Researcher: The binder covers a patch of helices, loops and a strand on a muconolactone isomerase domain-containing protein from an unclassified Chloroflexota bacterium.

The target is: MQFLVLTKAGTTNLPPQVMLQLVRQTFEMVLEKREPRIKQAFSFAGERAGAFIIEAGSAEELSDIVSNLPFSGVVDVSIHALTTTEQALKTIKNAEQRVAQMAPAMGR

The starting antibody Fv, numbered sequentially along each chain, is: VH: QVQLQQSDAELVKPGASVKISCKASGYSFNFKEIHWAKQKPEQGLEWIGYINTNFNFTKYNEKFKGKATLTADKSSSTAYMQLNSLTSEDSAVYFCKRWPFGHWGQGTTLTVSS VL: DIQMTQSPASLSVSVGETVTITCRASENLYELVAWYQQKQGKSPQLLVYANSYLADGVPSRFSGSGSGTQYSLKINSLQSEDFGSYYCQHHFKARLTFGGGTRLEIK

Modelled complex:
Amino acid sequence: MQFLVLTKAGTTNLPPQVMLQLVRQTFEMVLEKREPRIKQAFSFAGERAGAFIIEAGSAEELSDIVSNLPFSGVVDVSIHALTTTEQALKTIKNAEQRVAQMAPAMGR
Amino acid sequence: QVQLQQSDAELVKPGASVKISCKASGYSFNFKEIHWAKQKPEQGLEWIGYINTNFNFTKYNEKFKGKATLTADKSSSTAYMQLNSLTSEDSAVYFCKRWPFGHWGQGTTLTVSS
Amino acid sequence: DIQMTQSPASLSVSVGETVTITCRASENLYELVAWYQQKQGKSPQLLVYANSYLADGVPSRFSGSGSGTQYSLKINSLQSEDFGSYYCQHHFKARLTFGGGTRLEIK
Repeated sequence: MQFLVLTKAGTTNLPPQVMLQLVRQTFEMVLEKREPRIKQAFSFAGERAGAFIIEAGSAEELSDIVSNLPFSGVVDVSIHALTTTEQALKTIKNAEQRVAQMAPAMGR
Repeated sequence: QVQLQQSDAELVKPGASVKISCKASGYSFNFKEIHWAKQKPEQGLEWIGYINTNFNFTKYNEKFKGKATLTADKSSSTAYMQLNSLTSEDSAVYFCKRWPFGHWGQGTTLTVSS
Repeated sequence: DIQMTQSPASLSVSVGETVTITCRASENLYELVAWYQQKQGKSPQLLVYANSYLADGVPSRFSGSGSGTQYSLKINSLQSEDFGSYYCQHHFKARLTFGGGTRLEIK
């Protein structure tokens, strides 16, 4: 299962040089592939934010991966479970069918 | 300013349970790891486990599985540790702290006495 | 899990001496190591973070150093207020571990 993990600069009282060290260590961990379950990583151009595509089999596994990032305690994190566009289309088609079956009750 | 405020000292009987609180202020509680540690008199620090407040994910030192249960309430920015089936071996000071370093609660003294 | 082995376990020294406490890890910590001082009856207080950075208000007689799997806390010209217990802690992974502690006592 794939997850989109968004990170952004949070409110923190760390000295700037320590924040930079934690960010550098996080980037090095990703580039050195020390956590292969992180499949892609991006920095937002012009923003103090980033994104990770992470493959994990459970919320527990995902939390372990994210918590092992050197900057995990000093950035704000949001997490989004992903489906494919094919699965999303199937879900929408099923919903369309259910609404069409209700149309007489809704006054078509 | 970040602050961790723990609940007051507890005096309890063997076999009882206790729930120690750790209230966080001065930062976002989302995706903050709260760690717990035990310290018996004149002894070192022993890691119990942590809770990640974004997911309610917990990890425990194997030694404390079944003894400790970690929870959190995002609406009150409070983490909790419940200790079950208390014995005199559980008498200690218990601390909460934030990842990665620095901020510690003041400690909660637990005395288990008949 | 990362194991942290701290030495010595205790040390009896006089005011004015120089003390070195070591912490050895079971794997590379990438210099993400903190050191704490704990007075009896108090919570631990941060001295050093990220191997070599002093926390606010910590005297310059304290210093941290090391790399890889071996790290040290050094106290130059020991003062009477420096007696107490000292702990190392890695902040590399969320599975937090501490060194076993060093009790620093007056000779």

Modeller: All structures and outcomes here are computed predictions, not measurements. Residues marked heavy-chain or light-chain, and all swaps, belong to the binder; the others are the target's.

Researcher: Summarise what heavy-chain P100Y, in CDR-H3, does to binding.

Modeller: Predicted binding is essentially unaltered. The proline grazes V74, while the tyrosine rests on L22 and hydrogen-bonds to the P70 backbone. Those additions bring no clear gain, so the starting design remains the incumbent.

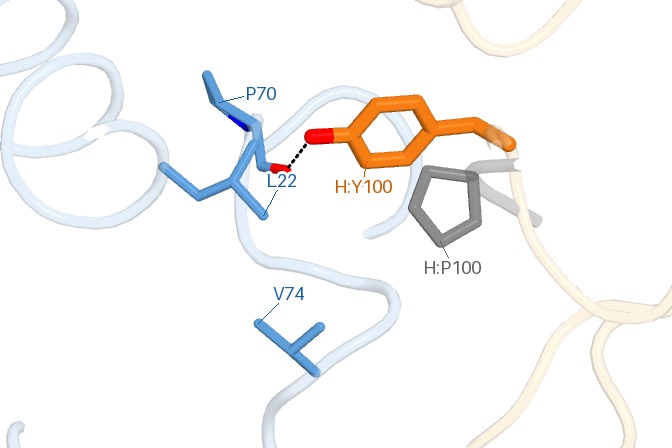
Heavy-chain P100Y beside L22, P70 and V74, with the old side chain gray, the new one orange and target residues blue. Only one of the repeated predictions is pictured each time, with dashes for its possible hydrogen bonds; the text counts only contacts that most of the models share.

Researcher: Can I order heavy-chain K59H with light-chain A94G without losing binding?

Modeller: No, predicted binding drops. Heavy-chain K59 in CDR-H2 forms a salt bridge with D64, and light-chain A94 in CDR-L3 brushes S67. A mostly neutral histidine may not sustain that bridge, but this mutant's pose is too uncertain to show its contacts.

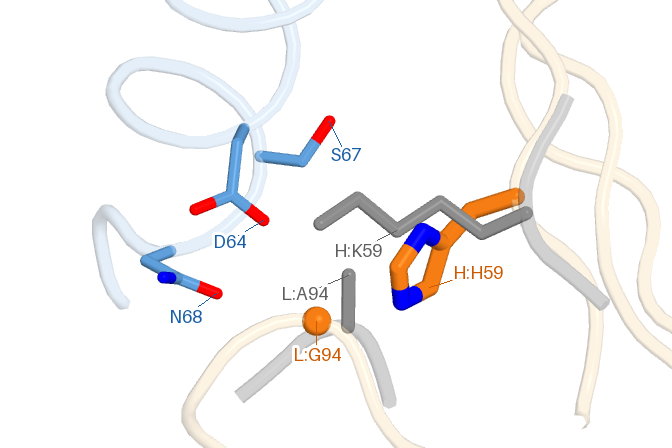
Heavy-chain K59H and light-chain A94G, laid onto the earlier pose, near D64, S67 and N68.

Researcher: With heavy-chain E33F, F55L and F57Y, should we expect improvement?

Modeller: Yes, a large improvement is expected. In CDR-H1, the glutamate hardly reaches S67 and S72, whereas phenylalanine lies against both and G73. In CDR-H2, leucine keeps S63 and I79 and adds V66. Tyrosine extends from S63 to E60 and D64, hydrogen-bonding to the latter, and heavy-chain N52 gains a hydrogen bond to S67. Fuller coverage of this helix and loop probably helps, though no swap is isolated. This mutant becomes the incumbent.

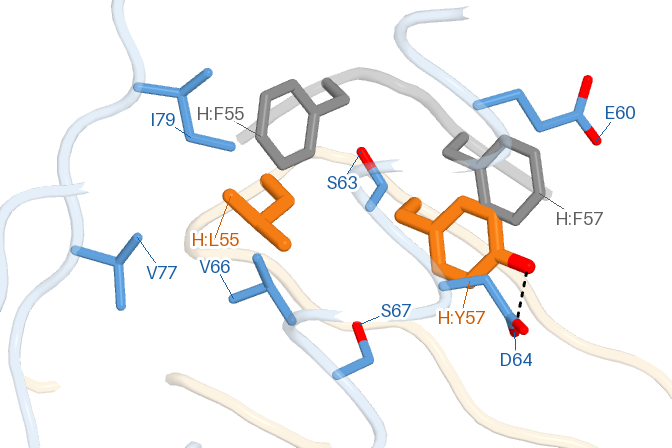
Heavy-chain F55L and F57Y beside E60, S63, D64, V66 and I79.

Researcher: What happens to binding with light-chain Y30F?

Modeller: It stays put in the prediction. This CDR-L1 ring keeps its contact with Q25, losing the hydrogen bond to R34 while its backbone gains one to Q21. The hydroxyl seems dispensable, and the incumbent stays.

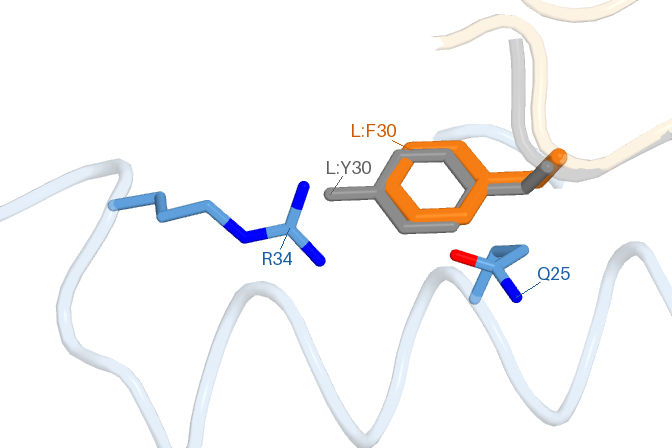
Light-chain Y30F beside Q25 and R34.

Researcher: Is heavy-chain Y50N with light-chain Y49L better or worse than the incumbent?

Modeller: Much worse, as modelled. Heavy-chain Y50 in CDR-H2 sits against S67, which asparagine fails to hold. Light-chain Y49, a framework residue, covers P15 and V18 and hydrogen-bonds to Q17; leucine only skims L14 and V18. Heavy-chain Y57 also loses its bond to D64. The smaller side chains seem to lack reach, though either could be responsible.

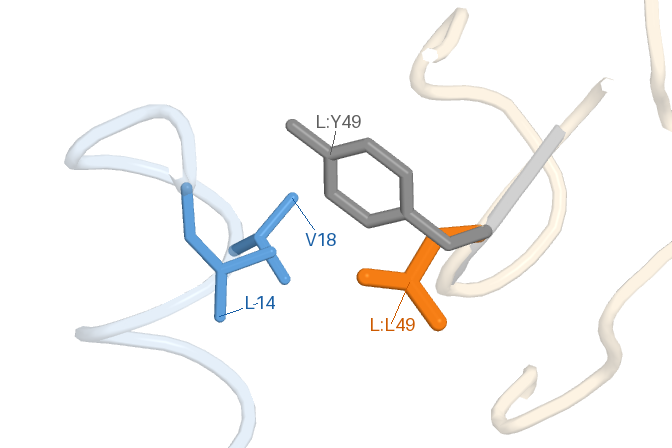
Light-chain Y49L near L14 and V18, with the old binder laid onto the new pose.

Researcher: Sum up the effect of heavy-chain S28T with P100Y.

Modeller: Predicted binding is enhanced, and both swaps join the incumbent. In CDR-H1, threonine touches T11 less than serine does. At position 100, proline meets only L14, while tyrosine contacts L14, L22, G73 and V74 and hydrogen-bonds to the P70 and G73 backbones. Heavy-chain W99 gains P70 and S72. P100Y alone makes no clear difference in the starting design, so the gain may depend on the intervening swaps or on S28T.

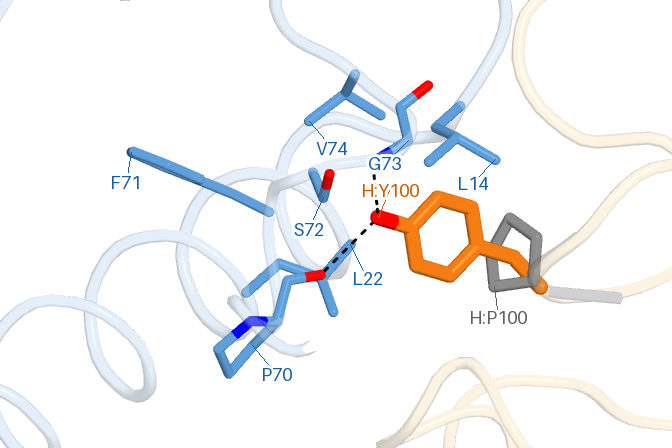
Heavy-chain P100Y among L14, L22, P70, G73 and V74.

Researcher: Can I order heavy-chain N54Q without losing binding?

Modeller: Yes, binding is predicted to improve. In CDR-H2, asparagine hydrogen-bonds to the V75 backbone; glutamine bonds to the backbones of both V75 and V77. The extra methylene plausibly lets the amide reach further along the strand. The incumbent takes this swap.

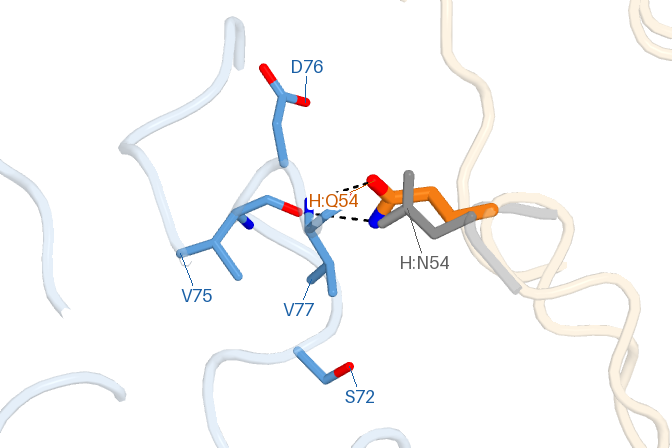
Heavy-chain N54Q beside V75, D76 and V77.

Researcher: Should light-chain Y53G improve the binder?

Modeller: No, expect no meaningful change. The CDR-L2 tyrosine leans on Q17 and glycine makes no lasting contact, so that interaction appears to matter little. The incumbent stands.

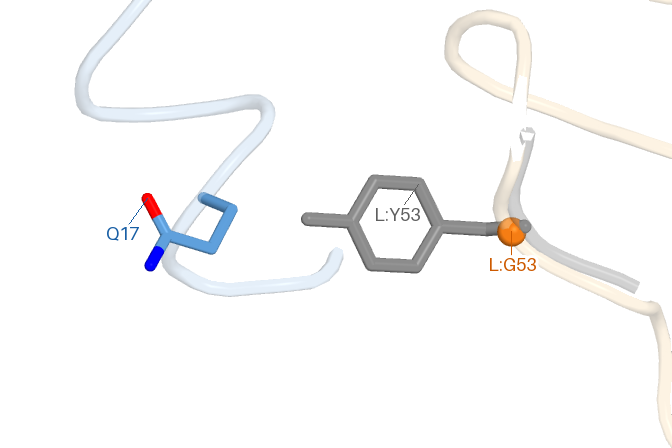
Light-chain Y53G beside Q17.

Researcher: What happens with heavy-chain Y50G and L55F plus light-chain F92V?

Modeller: Predicted binding falls sharply. Glycine gives up S67, and valine in CDR-L3 gives up Q25 and P70. Phenylalanine at heavy-chain 55 keeps S63 and V66 and adds I79, while heavy-chain Y100 loses G73. Removing two contacting rings is the likeliest cause, but the swaps cannot be separated.

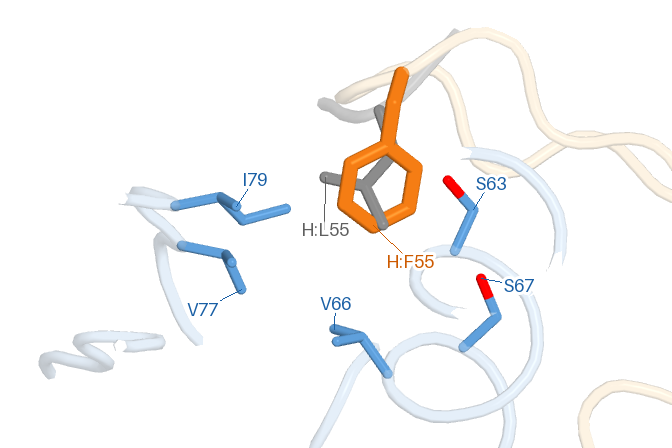
Heavy-chain L55F beside S63, V66 and I79.

Researcher: Do heavy-chain N30I, L55M and Y100D leave binding better or worse?

Modeller: Far worse in the prediction, and the pose shifts. Position 30 in CDR-H1 trades a faint touch on D76 for one on V77. Methionine leaves S63 and V66 for A59, L62 and I79. Aspartate retains only a trace of the tyrosine's contacts, at G73, and heavy-chain F33 loses S72 and G73. A short, charged side chain probably suits that largely nonpolar site poorly, though the other swaps may contribute.

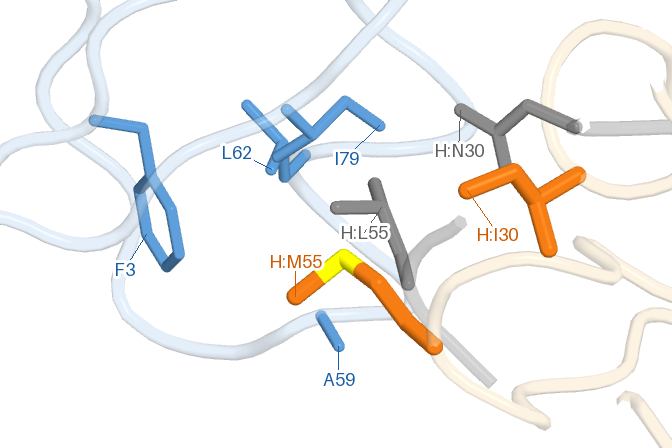
Heavy-chain L55M and N30I, with F3, A59, L62 and I79 drawn and the old binder laid onto the new pose.

Researcher: Summarise heavy-chain K32R and Y50M with light-chain Y53S.

Modeller: Predicted binding is reduced. In CDR-H1, arginine keeps the lysine's salt bridge to D76 and adds hydrogen bonds to the G73 and V75 backbones, but heavy-chain Y100 loses G73 and V74. Methionine scarcely meets S67, and serine lets go of Q17. Since glycine is tolerated at light-chain 53, the heavy-chain swaps are the likelier culprits.

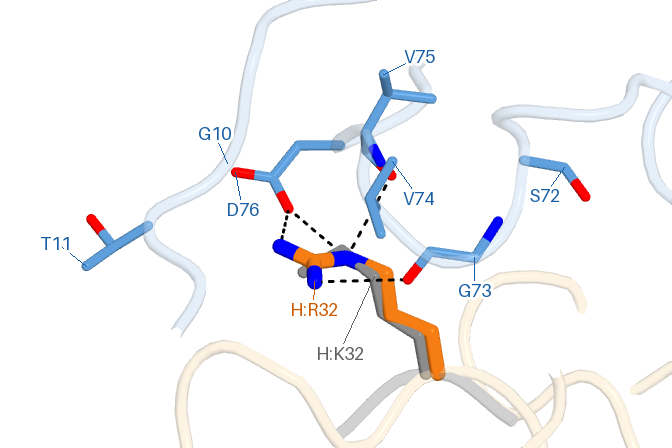
Heavy-chain K32R beside G73, V74, V75 and D76.

Researcher: Can I order heavy-chain Y57K without losing binding?

Modeller: No, the modelled binding declines. Lysine still contacts E60, S63 and D64 and forms salt bridges with both acids, but loses S67, as does heavy-chain Y50. Exposed salt bridges often yield little because water competes for the charges, and here they apparently cannot replace the tyrosine's broad contact and hydrogen bond.

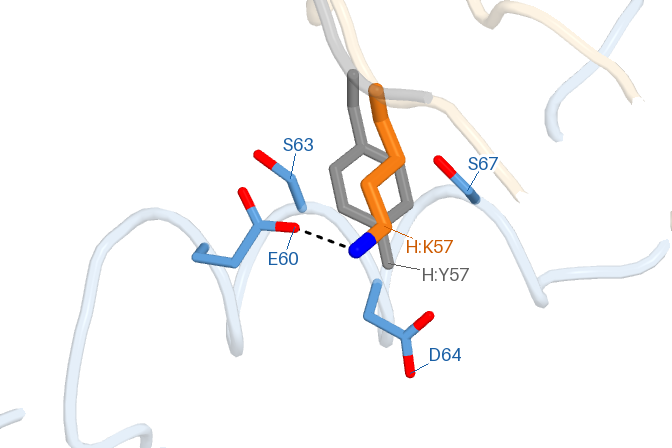
Heavy-chain Y57K beside E60, S63, D64 and S67.

Researcher: Would heavy-chain Y57D with F101N improve things?

Modeller: No, expect a steep decline. Aspartate keeps only S63 and brings negative charge near E60 and D64, and heavy-chain K59 loses its salt bridge. In CDR-H3, phenylalanine covers L14, P15 and V18, while asparagine just grazes L14. Repulsion and lost hydrophobic contact could both contribute.

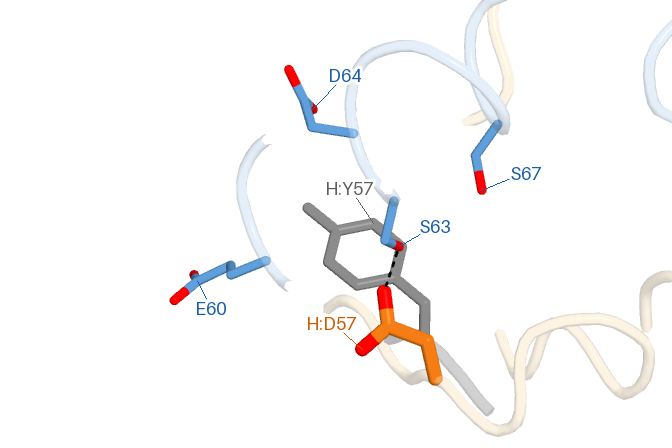
Heavy-chain Y57D beside E60, S63, D64 and S67.

Researcher: What happens with heavy-chain F33E and Y100A plus light-chain H91K?

Modeller: Predicted binding decreases greatly, with a shifted pose. Glutamate keeps G73 but loses S67 and S72, and alanine holds none of the tyrosine's contacts. In CDR-L3, histidine brushes V18 and L22, whereas lysine hydrogen-bonds to S72 and the S67 backbone. Those bonds seem unable to offset the two missing rings.

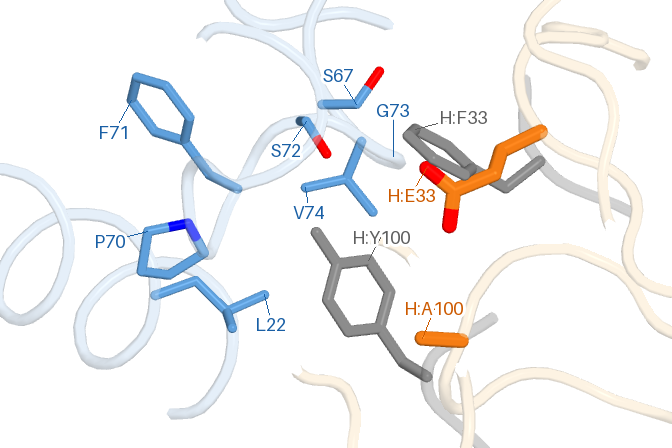
Heavy-chain Y100A and F33E near L22, S67, P70, S72, G73 and V74.

Researcher: Is heavy-chain Y100L better or worse than the incumbent?

Modeller: Worse, by prediction. Leucine only skims P70 and cannot make the tyrosine's hydrogen bonds to the target backbone. Heavy-chain W99 trades P70 and S72 for L22 and V74. Hydrophobicity alone therefore seems insufficient here.

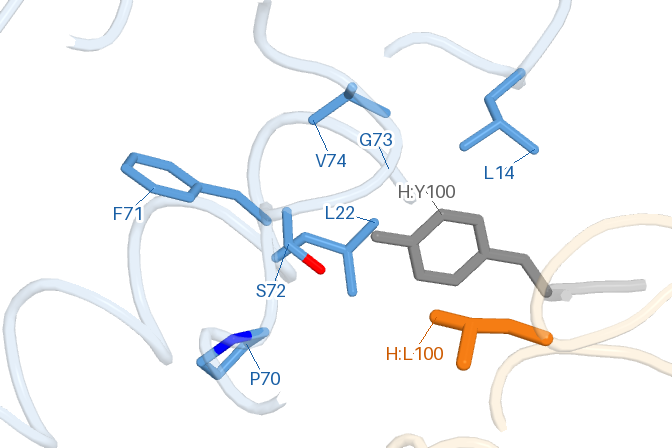
Heavy-chain Y100L among L14, L22, P70, G73 and V74.

Researcher: Which design comes out best overall?

Modeller: The one carrying heavy-chain S28T, E33F, N54Q, F55L, F57Y and P100Y, with the light chain unchanged. It is predicted to bind far better than the start, with a confidently modelled interface.

Its sequence is: VH: QVQLQQSDAELVKPGASVKISCKASGYTFNFKFIHWAKQKPEQGLEWIGYINTQLNYTKYNEKFKGKATLTADKSSSTAYMQLNSLTSEDSAVYFCKRWYFGHWGQGTTLTVSS VL: DIQMTQSPASLSVSVGETVTITCRASENLYELVAWYQQKQGKSPQLLVYANSYLADGVPSRFSGSGSGTQYSLKINSLQSEDFGSYYCQHHFKARLTFGGGTRLEIK

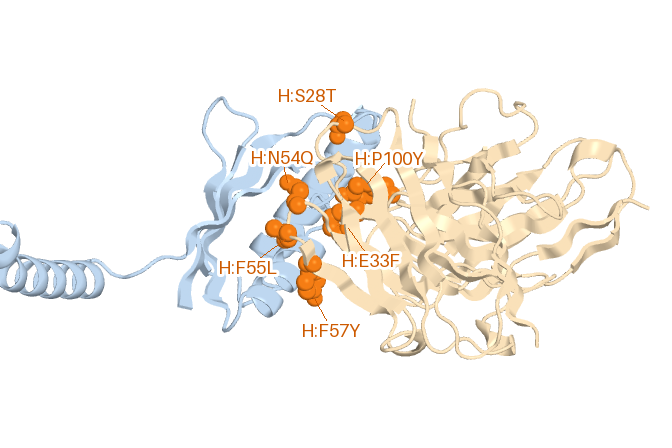
The final complex, with the target pale blue, the binder pale orange and the side chains that differ from the start as orange spheres.

Researcher: What does this target want from a binder?

Modeller: The predictions favor aromatic coverage of the P70–V74 loop by heavy-chain F33, W99 and Y100, the last also bonding to its backbone. Along the E60–S67 helix, they favor tyrosine at heavy-chain 57, supported by Y50, N52, L55 and the K59 salt bridge. The strand suits a long amide at heavy-chain 54, with heavy-chain K32 pairing with D76. Heavy-chain F101 and light-chain Y49 cover P15 and V18, and light-chain F92 covers Q25 and P70, though these are changed only in combinations.

The light-chain Y53 ring and Y30 hydroxyl look optional. The predictions argue against shrinking the central rings, placing acids at heavy-chain 33, 57 or 100, or trading heavy-chain Y57 for salt bridges.